A methionine at the end of a helix marks this site on a bacterial phage tail assembly protein: all three binding loops of the starting nanobody reach it. Every structure and outcome described here is a computational prediction, and none has been measured.

The target sequence is: MKESIQEIKLSEPLQFGTERIETLTFRKAKAKDFREMPITPNVGDLLNVAAKLTAQPYSVIDMLSPKDMAEVMKILGELMGDGPETGVKL

The starting nanobody (VHH) is: EVQLVESGGGTVQPGGSLRLSCEVSGTDVSKARSGWDRQAPGKQRELVATIIGSGDTDYADSVKGRFAISRDKDKNTVYLEMNNLKPEDTAVYYCDVLFYDDDLGALVKSWGQGTQVTVSS

Predicted starting complex, target first:
């Protein structure tokens, strides 16, 4: 069963205050979400975009495991396009 | 390897117009964030326009209403239409793309060599 690409289930759930965060949900990206990328973006610049798109504090995104971080970066790449292509070719 | 080639720069009088082109190879502009930066002598490089694969756009306040970014997916080319040009628009203009590189498993940004725009009377 294929889940929405706009949500990921964290392999390592996070605790932020009294809230347990088990998933991240990404809204549709806008061009302004990527406006302030420097010439050579670092991980922190990409985390700022992820925080905007998930409506999570930067500190929450900064706590992601390496595995969950890699998935977030892949999702960011997909959100820059028209969305995932369906796999059907004619 | 991703390559970007800017063209369309030149010298124009105040109030004039130019259209910059950026031919992109090695990645698909419909799946990338593309943008135009500029750098005037002695100034910091600044982003002036951005477009993402959905077609959504964003502009710096200093150029809003005067510049328009667009793309041609068939030619894999990004454009910047510049209207009502002012002397303060004088700069080297660079295009850039931010894309997911499957081989690296990472987001990568590349930019071109730039094209000079000079606005003088």

Residues are numbered sequentially along each chain, without an antibody numbering scheme. The methionine is target Met80, met by binder Arg33 from CDR1, Gly53 from CDR2 and Leu98 from CDR3. CDR2 also covers the target stretch from Ala29 to Lys32, while the nanobody framework rests against target Ile39. Each candidate makes one or more swaps in the best binder so far, the current lead, which at first is the starting design.

The first candidate is Ile52→Leu/Thr57→Leu/Asp58→Gln, all in CDR2. Ile52 lies against target Ala29, Lys30 and Ala31, and Thr57 grazes the last of these. Asp58 contacts target Ala31 and Lys32 and forms a salt bridge with target Arg35. The candidate is predicted to bind far worse. No reliable complex emerges, so the cause is uncertain; altered branching at position 52 and the lost charge at 58 are both possibilities.

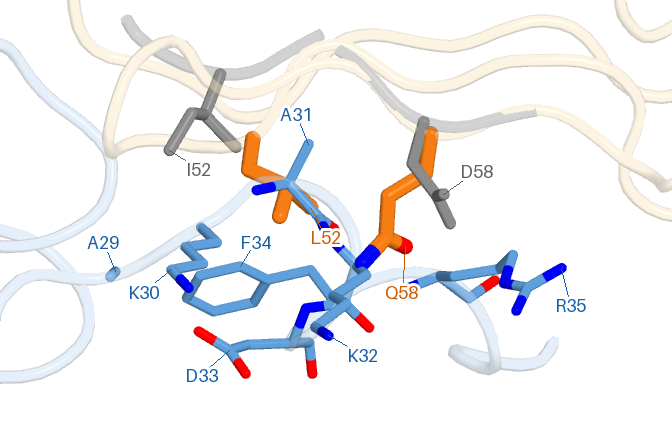
Ile52→Leu and Asp58→Gln are overlaid on the earlier pose near target Ala29, Lys30, Ala31 and Arg35, with old side chains gray, new ones orange and target residues blue. Only one of the repeated predictions is pictured each time, with dashes for its possible hydrogen bonds; the text goes by what most predictions agree on, which may be fewer bonds.

Gly53→Ala adds a methyl group to a CDR2 residue whose backbone hydrogen-bonds to that of target Met80. The predicted effect is negative. The binder can no longer be placed with confidence. Glycine permits close approaches and backbone angles that other residues resist, and this loop may need that freedom.

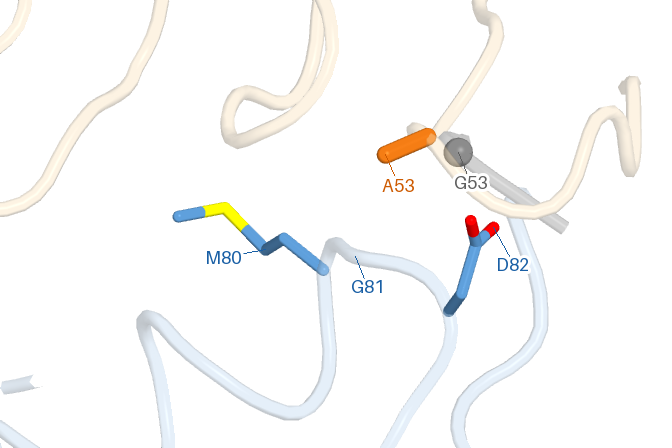
Gly53→Ala is shown beside target Met80, Gly81 and Asp82.

Next comes Ser54→Leu/Asp56→Ile/Phe99→Tyr. In CDR2, the Ser54 backbone bonds to target Asp82, while Asp56 rests on target Lys30 and Ala31 and hydrogen-bonds to the latter's backbone. Phe99, in CDR3, only brushes target Met80. This candidate comes out far behind in the prediction, with no dependable pose. Isoleucine cannot supply the aspartate's hydrogen bond, which may account for part of the loss.

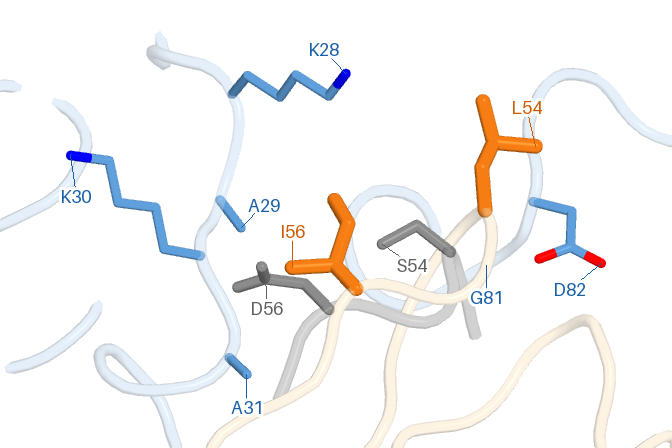
Asp56→Ile and Ser54→Leu appear with target Lys30, Ala31, Gly81 and Asp82.

Gly53→Met puts a long, flexible side chain at the backbone contact with target Met80. The result is inferior by the score, and its binding geometry is unresolved. Since alanine also loses ground, the difficulty probably lies in giving up glycine more than in the length of its replacement.

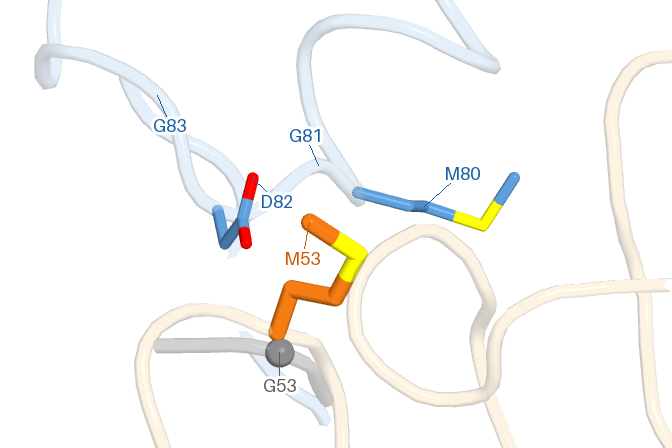
Gly53→Met is drawn with the target segment from Met80 to Gly83.

In CDR1, Ser34→Thr alters a residue that has no consistent contact with the target. The predicted effect is neutral, and the swap is not kept. Threonine makes no steady contact either, so its extra methyl group seems to be accommodated without contributing.

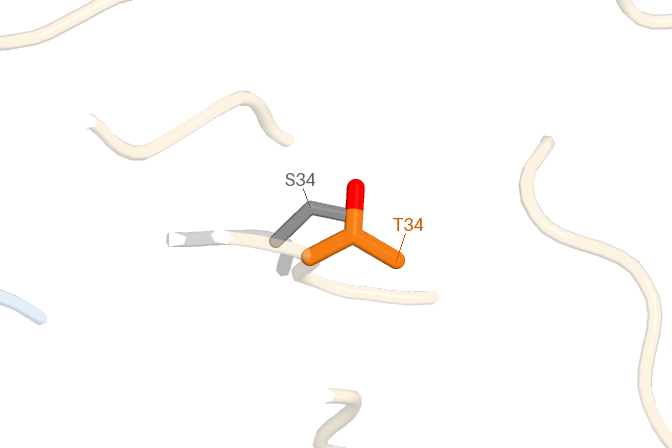
Ser34→Thr is shown with no target residue near enough to draw.

Asp56→Val changes only the CDR2 residue that sits against target Lys30 and bonds to the backbone of target Ala31. It is predicted to bind worse, and no trustworthy arrangement of the two chains is found. A carboxylate can accept a hydrogen bond from a backbone amide, whereas valine would likely cover that group without satisfying it.

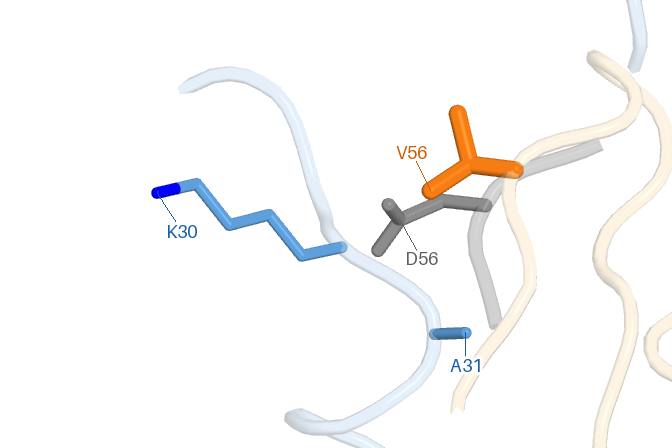
Asp56→Val appears next to target Lys30 and Ala31.

Leu98→Asp brings a negative charge to the CDR3 position that leans on target Met80. By the score, the candidate is greatly inferior. Its contacts cannot be assigned reliably, but the chemistry suggests a reason: stripping water from a carboxylate is costly, and a methionine side chain offers little in return.

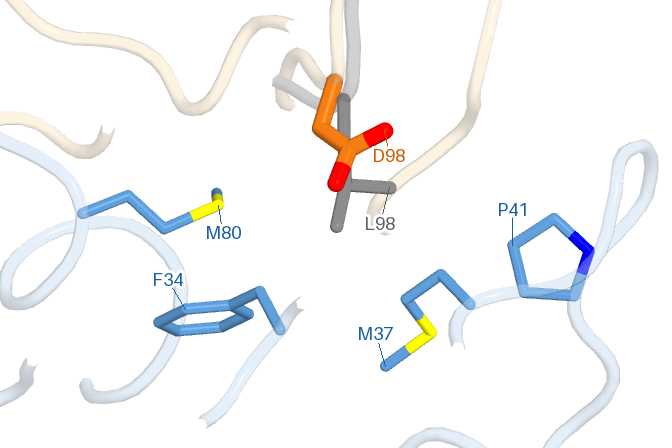
Leu98→Asp is superimposed on the earlier pose among target Phe34, Met37, Pro41 and Met80.

With Asp58→Tyr, an aromatic ring replaces the salt-bridge partner of target Arg35. The candidate comes out about level in the prediction, and the current lead stands. Tyrosine still contacts target Ala31, Lys32 and Arg35, and binder Ser54 gains a backbone hydrogen bond with target Gly81. The salt bridge thus appears replaceable, perhaps because ring packing or the added bond compensates.

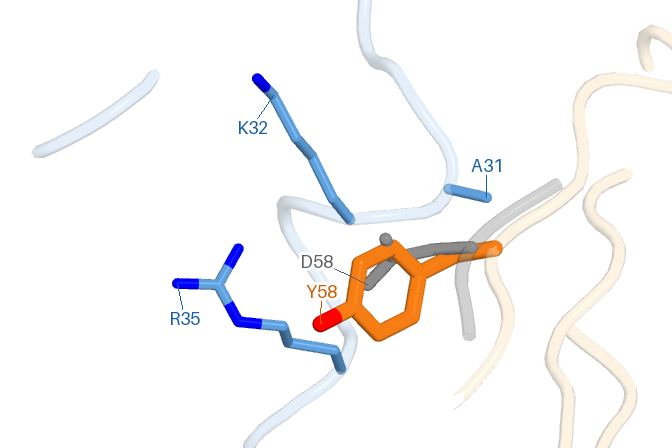
Asp58→Tyr is shown against target Ala31, Lys32 and Arg35.

Ile52→Tyr/Gly53→Gln/Leu107→Trp enlarges three residues. Ile52 covers target Ala29 to Ala31, Gly53 bonds to target Met80, and Leu107 in CDR3 nestles against target Leu46 and Leu76. The predicted effect is strongly negative, and the binder's position becomes uncertain. Replacing Gly53 is already suspect; the two rings may add crowding, although their shares cannot be separated.

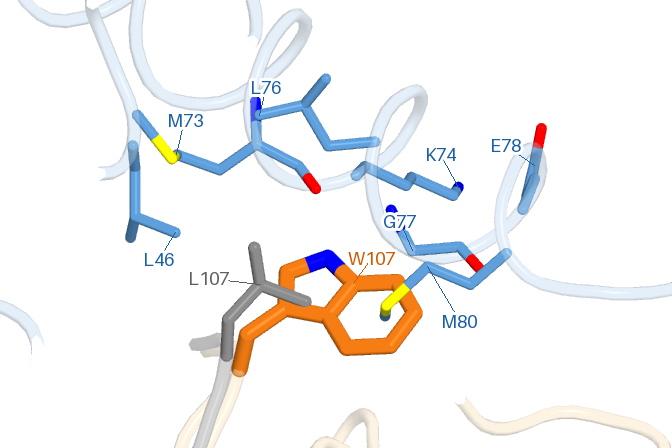
Leu107→Trp is laid onto the earlier pose near target Leu46, Met73, Leu76 and Met80.

The next candidate carries Ser54→Arg/Phe99→Trp/Lys109→Gln. Ser54 bonds through its backbone to target Asp82, and Phe99 skims target Met80. Lys109, in CDR3, bonds to the backbone of target Met37 and Pro38 and lies along target Ile39 and Pro41. Predicted binding is about the same, so the set is not adopted. Arg54 touches target Asp82 without the hydrogen bond, Trp99 remains peripheral, and Gln109 retains only target Pro41. The lost bonds either matter little or are offset within the set.

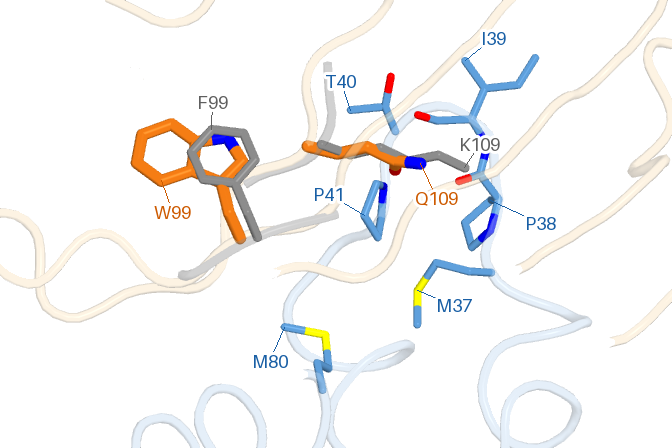
Lys109→Gln and Phe99→Trp appear with target Met37 to Pro41 and Met80.

Arg33→Val/Gly53→Val/Leu98→Asp changes a neighbor of target Met80 in each loop; Arg33 also lies against target Phe34. The combination falls far behind in the prediction and yields no convincing complex. Leu98→Asp causes a large loss on its own, so little can be inferred about valine at position 33.

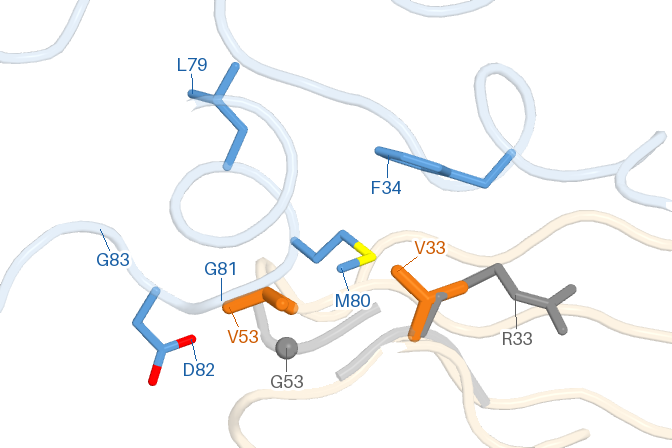
Gly53→Val and Arg33→Val are overlaid on the earlier pose beside target Phe34, Met80 and Asp82.

Ala106→Leu enlarges a CDR3 residue with no stable target contact. This candidate is predicted to bind better and becomes the current lead. Leu106 makes no steady contact itself, but binder Leu98 now reaches target Phe34, and binder Leu107 reaches target Met73. The benefit is plausibly indirect, with the larger residue settling the loop so that its other leucines fit the hydrophobic surface more fully.

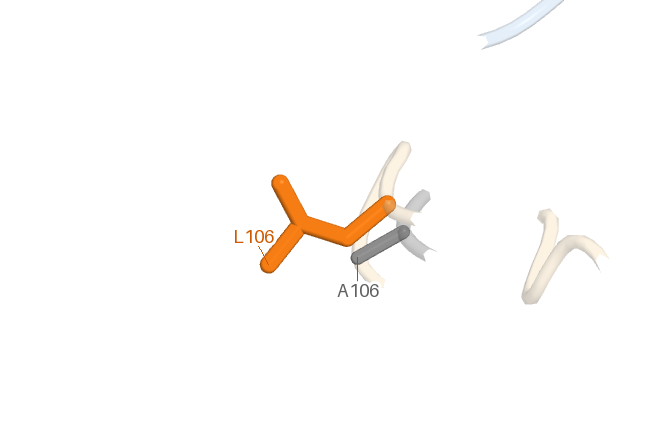
Ala106→Leu is shown with no target residue within drawing range.

On this background comes Val29→Ile/Ser54→Gly/Asp102→Ser. Val29 in CDR1 and Asp102 in CDR3 lack regular target contacts, and Ser54 now only grazes target Met80, Gly81 and Asp82. The candidate is roughly equal by the score and is set aside. Gly54 just brushes target Asp82, while binder Leu107 trades target Met73 for Met80. The swaps may each be neutral, or small effects may cancel.

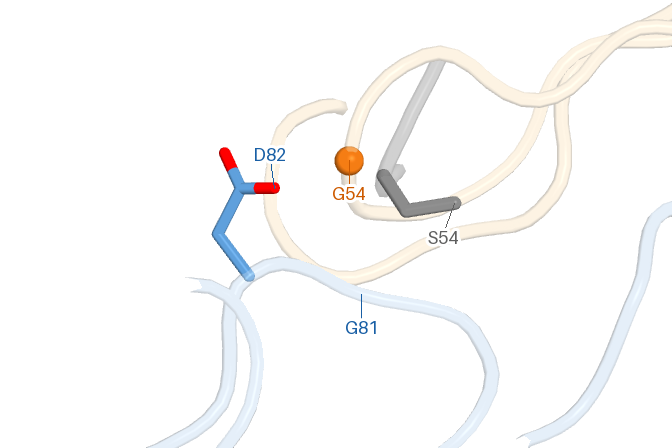
Ser54→Gly is drawn beside target Gly81 and Asp82.

Gly53→Pro constrains the backbone that bonds to target Met80. It comes out behind the current lead in the prediction. Proline rests against target Met80 and Gly81, but it has no amide hydrogen to donate, and the bond is gone. Also lost are a backbone bond that the current lead makes between binder Ser30 and target Asp82, and the contacts of binder Asp56 with target Lys30 and binder Leu107 with target Met73. The disturbance appears to spread across the interface.

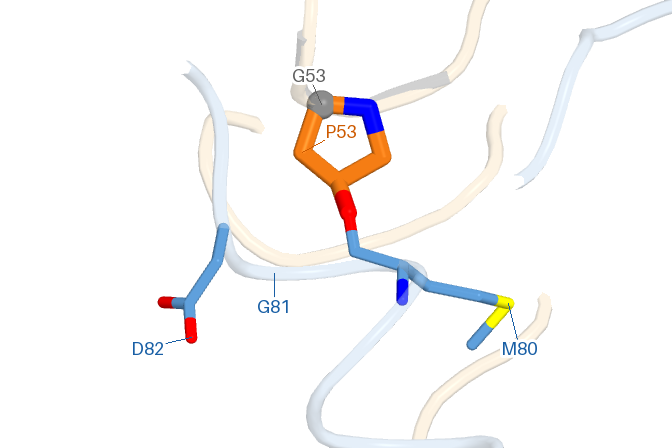
Gly53→Pro appears with target Met80, Gly81 and Asp82.

Ser54→Lys/Tyr100→Gln/Leu107→Met combines a swap at the lightly engaged Ser54 with two in CDR3. Tyr100 lies on target Met73 and Lys74, and Leu107 on target Leu46, Met73 and Leu76. Binding is predicted to be much worse, with no well-defined pose. Because a positive residue at 54 is tolerated in an earlier combination, poorer packing against the target helices is the likelier cause, though neither CDR3 swap is isolated.

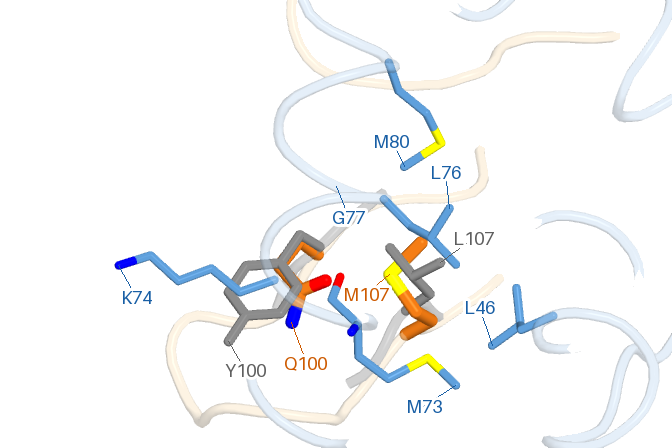
Leu107→Met and Tyr100→Gln are shown near target Leu46, Met73, Lys74 and Leu76.

In Ser54→Gly/Gly55→Asp/Phe99→Trp, a CDR2 glycine effectively moves back one place while a CDR3 ring grows. Ser54 and Phe99 make only glancing contacts around target Met80, and Gly55 has no steady partner. The candidate is superior by the score, and all three swaps enter the current lead. The Gly54 backbone bonds to target Asp82, Asp55 has no lasting contact, and Trp99 still skims target Met80. The revised turn may present its backbone more favorably, but no single swap can be credited: Gly54 and Trp99 each also occur in a neutral combination.

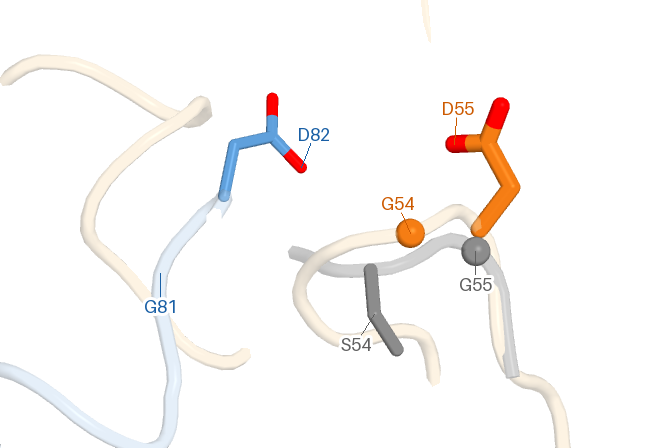
Ser54→Gly and Gly55→Asp are drawn with target Gly81 and Asp82.

Asp102→Ser is now made alone, at a CDR3 position without a consistent target partner. The predicted effect is positive, and the swap is carried forward. Serine has no steady partner either, so the contacts do not explain the gain. Its earlier appearance in a neutral set suggests that the effect depends on the surrounding sequence.

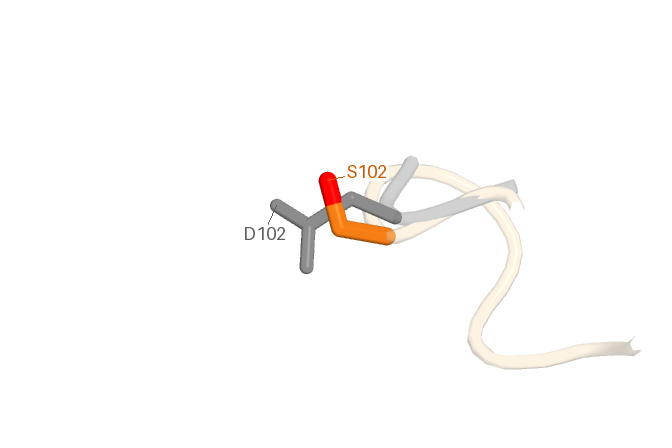
Asp102→Ser is shown without target residues, none being close enough to draw.

Arg33→Tyr/Gly54→Asn/Asp56→Glu alters CDR1 and CDR2 together. Arg33 lies against target Phe34 and Met80, Gly54 bonds to target Asp82, and Asp56 touches target Lys30 and bonds to the backbone of target Ala31. The candidate is predicted to bind far worse. Tyr33 keeps both neighbors, and Asn54 keeps its bond and adds one to the backbone of target Gly83, but Glu56 loses its bond and hardly meets the target. Binder Trp111 parts from target Ile39 and Thr40 as binder Lys109 picks up that isoleucine. Glutamate may be too long for the aspartate's role, although the other swaps could share responsibility.

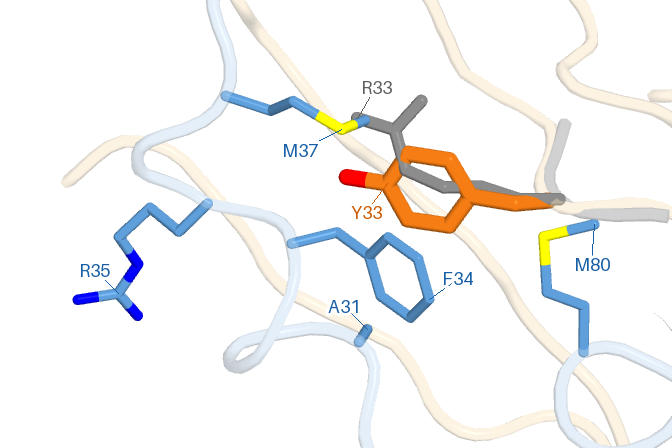
Arg33→Tyr appears among target Ala31, Phe34, Arg35, Met37 and Met80.

The best design overall is the one completed by Asp102→Ser. It carries Ser54→Gly/Gly55→Asp/Phe99→Trp/Asp102→Ser/Ala106→Leu, has a confidently modelled interface, and is predicted to bind far better than the start.

Its sequence is: EVQLVESGGGTVQPGGSLRLSCEVSGTDVSKARSGWDRQAPGKQRELVATIIGGDDTDYADSVKGRFAISRDKDKNTVYLEMNNLKPEDTAVYYCDVLWYDSDLGLLVKSWGQGTQVTVSS

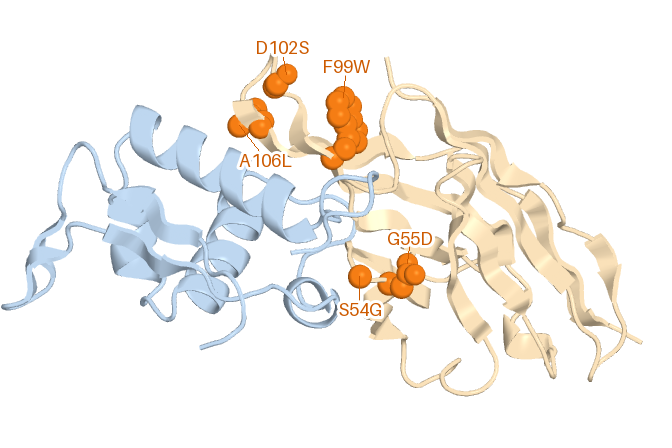
The whole final complex is shown with the target pale blue, the binder pale orange and the side chains that differ from the start as orange spheres.

Against this target, the predictions favor close backbone contact beside a hydrophobic patch. Binder Gly53 bonds to target Met80, while target Asp82 is held by the backbones of binder Ser30 and Gly54 and by salt bridges from framework Arg71 and Lys73. Single swaps support glycine at binder position 53, aspartate at 56 for the backbone of target Ala31, and a nonpolar residue at 98, where leucine meets target Phe34, Met37, Leu46 and Met80. Binder Arg33, the aliphatic Ile52 and Leu107, and the aromatic Tyr100 extend the packing and are prudent to keep, though they are varied only in combinations. Framework Asp37, Arg45 and Trp111 surround target Ile39 and remain untested.

The predictions disfavor replacing Gly53, putting valine at 56 or placing an acid at 98. They tolerate tyrosine at 58 and, in combination, glutamine at 109. What they reward is keeping the central contacts intact while adjusting the loop residues around them, here with Gly54, Asp55 and Trp99 as a set, serine at 102 and leucine at 106.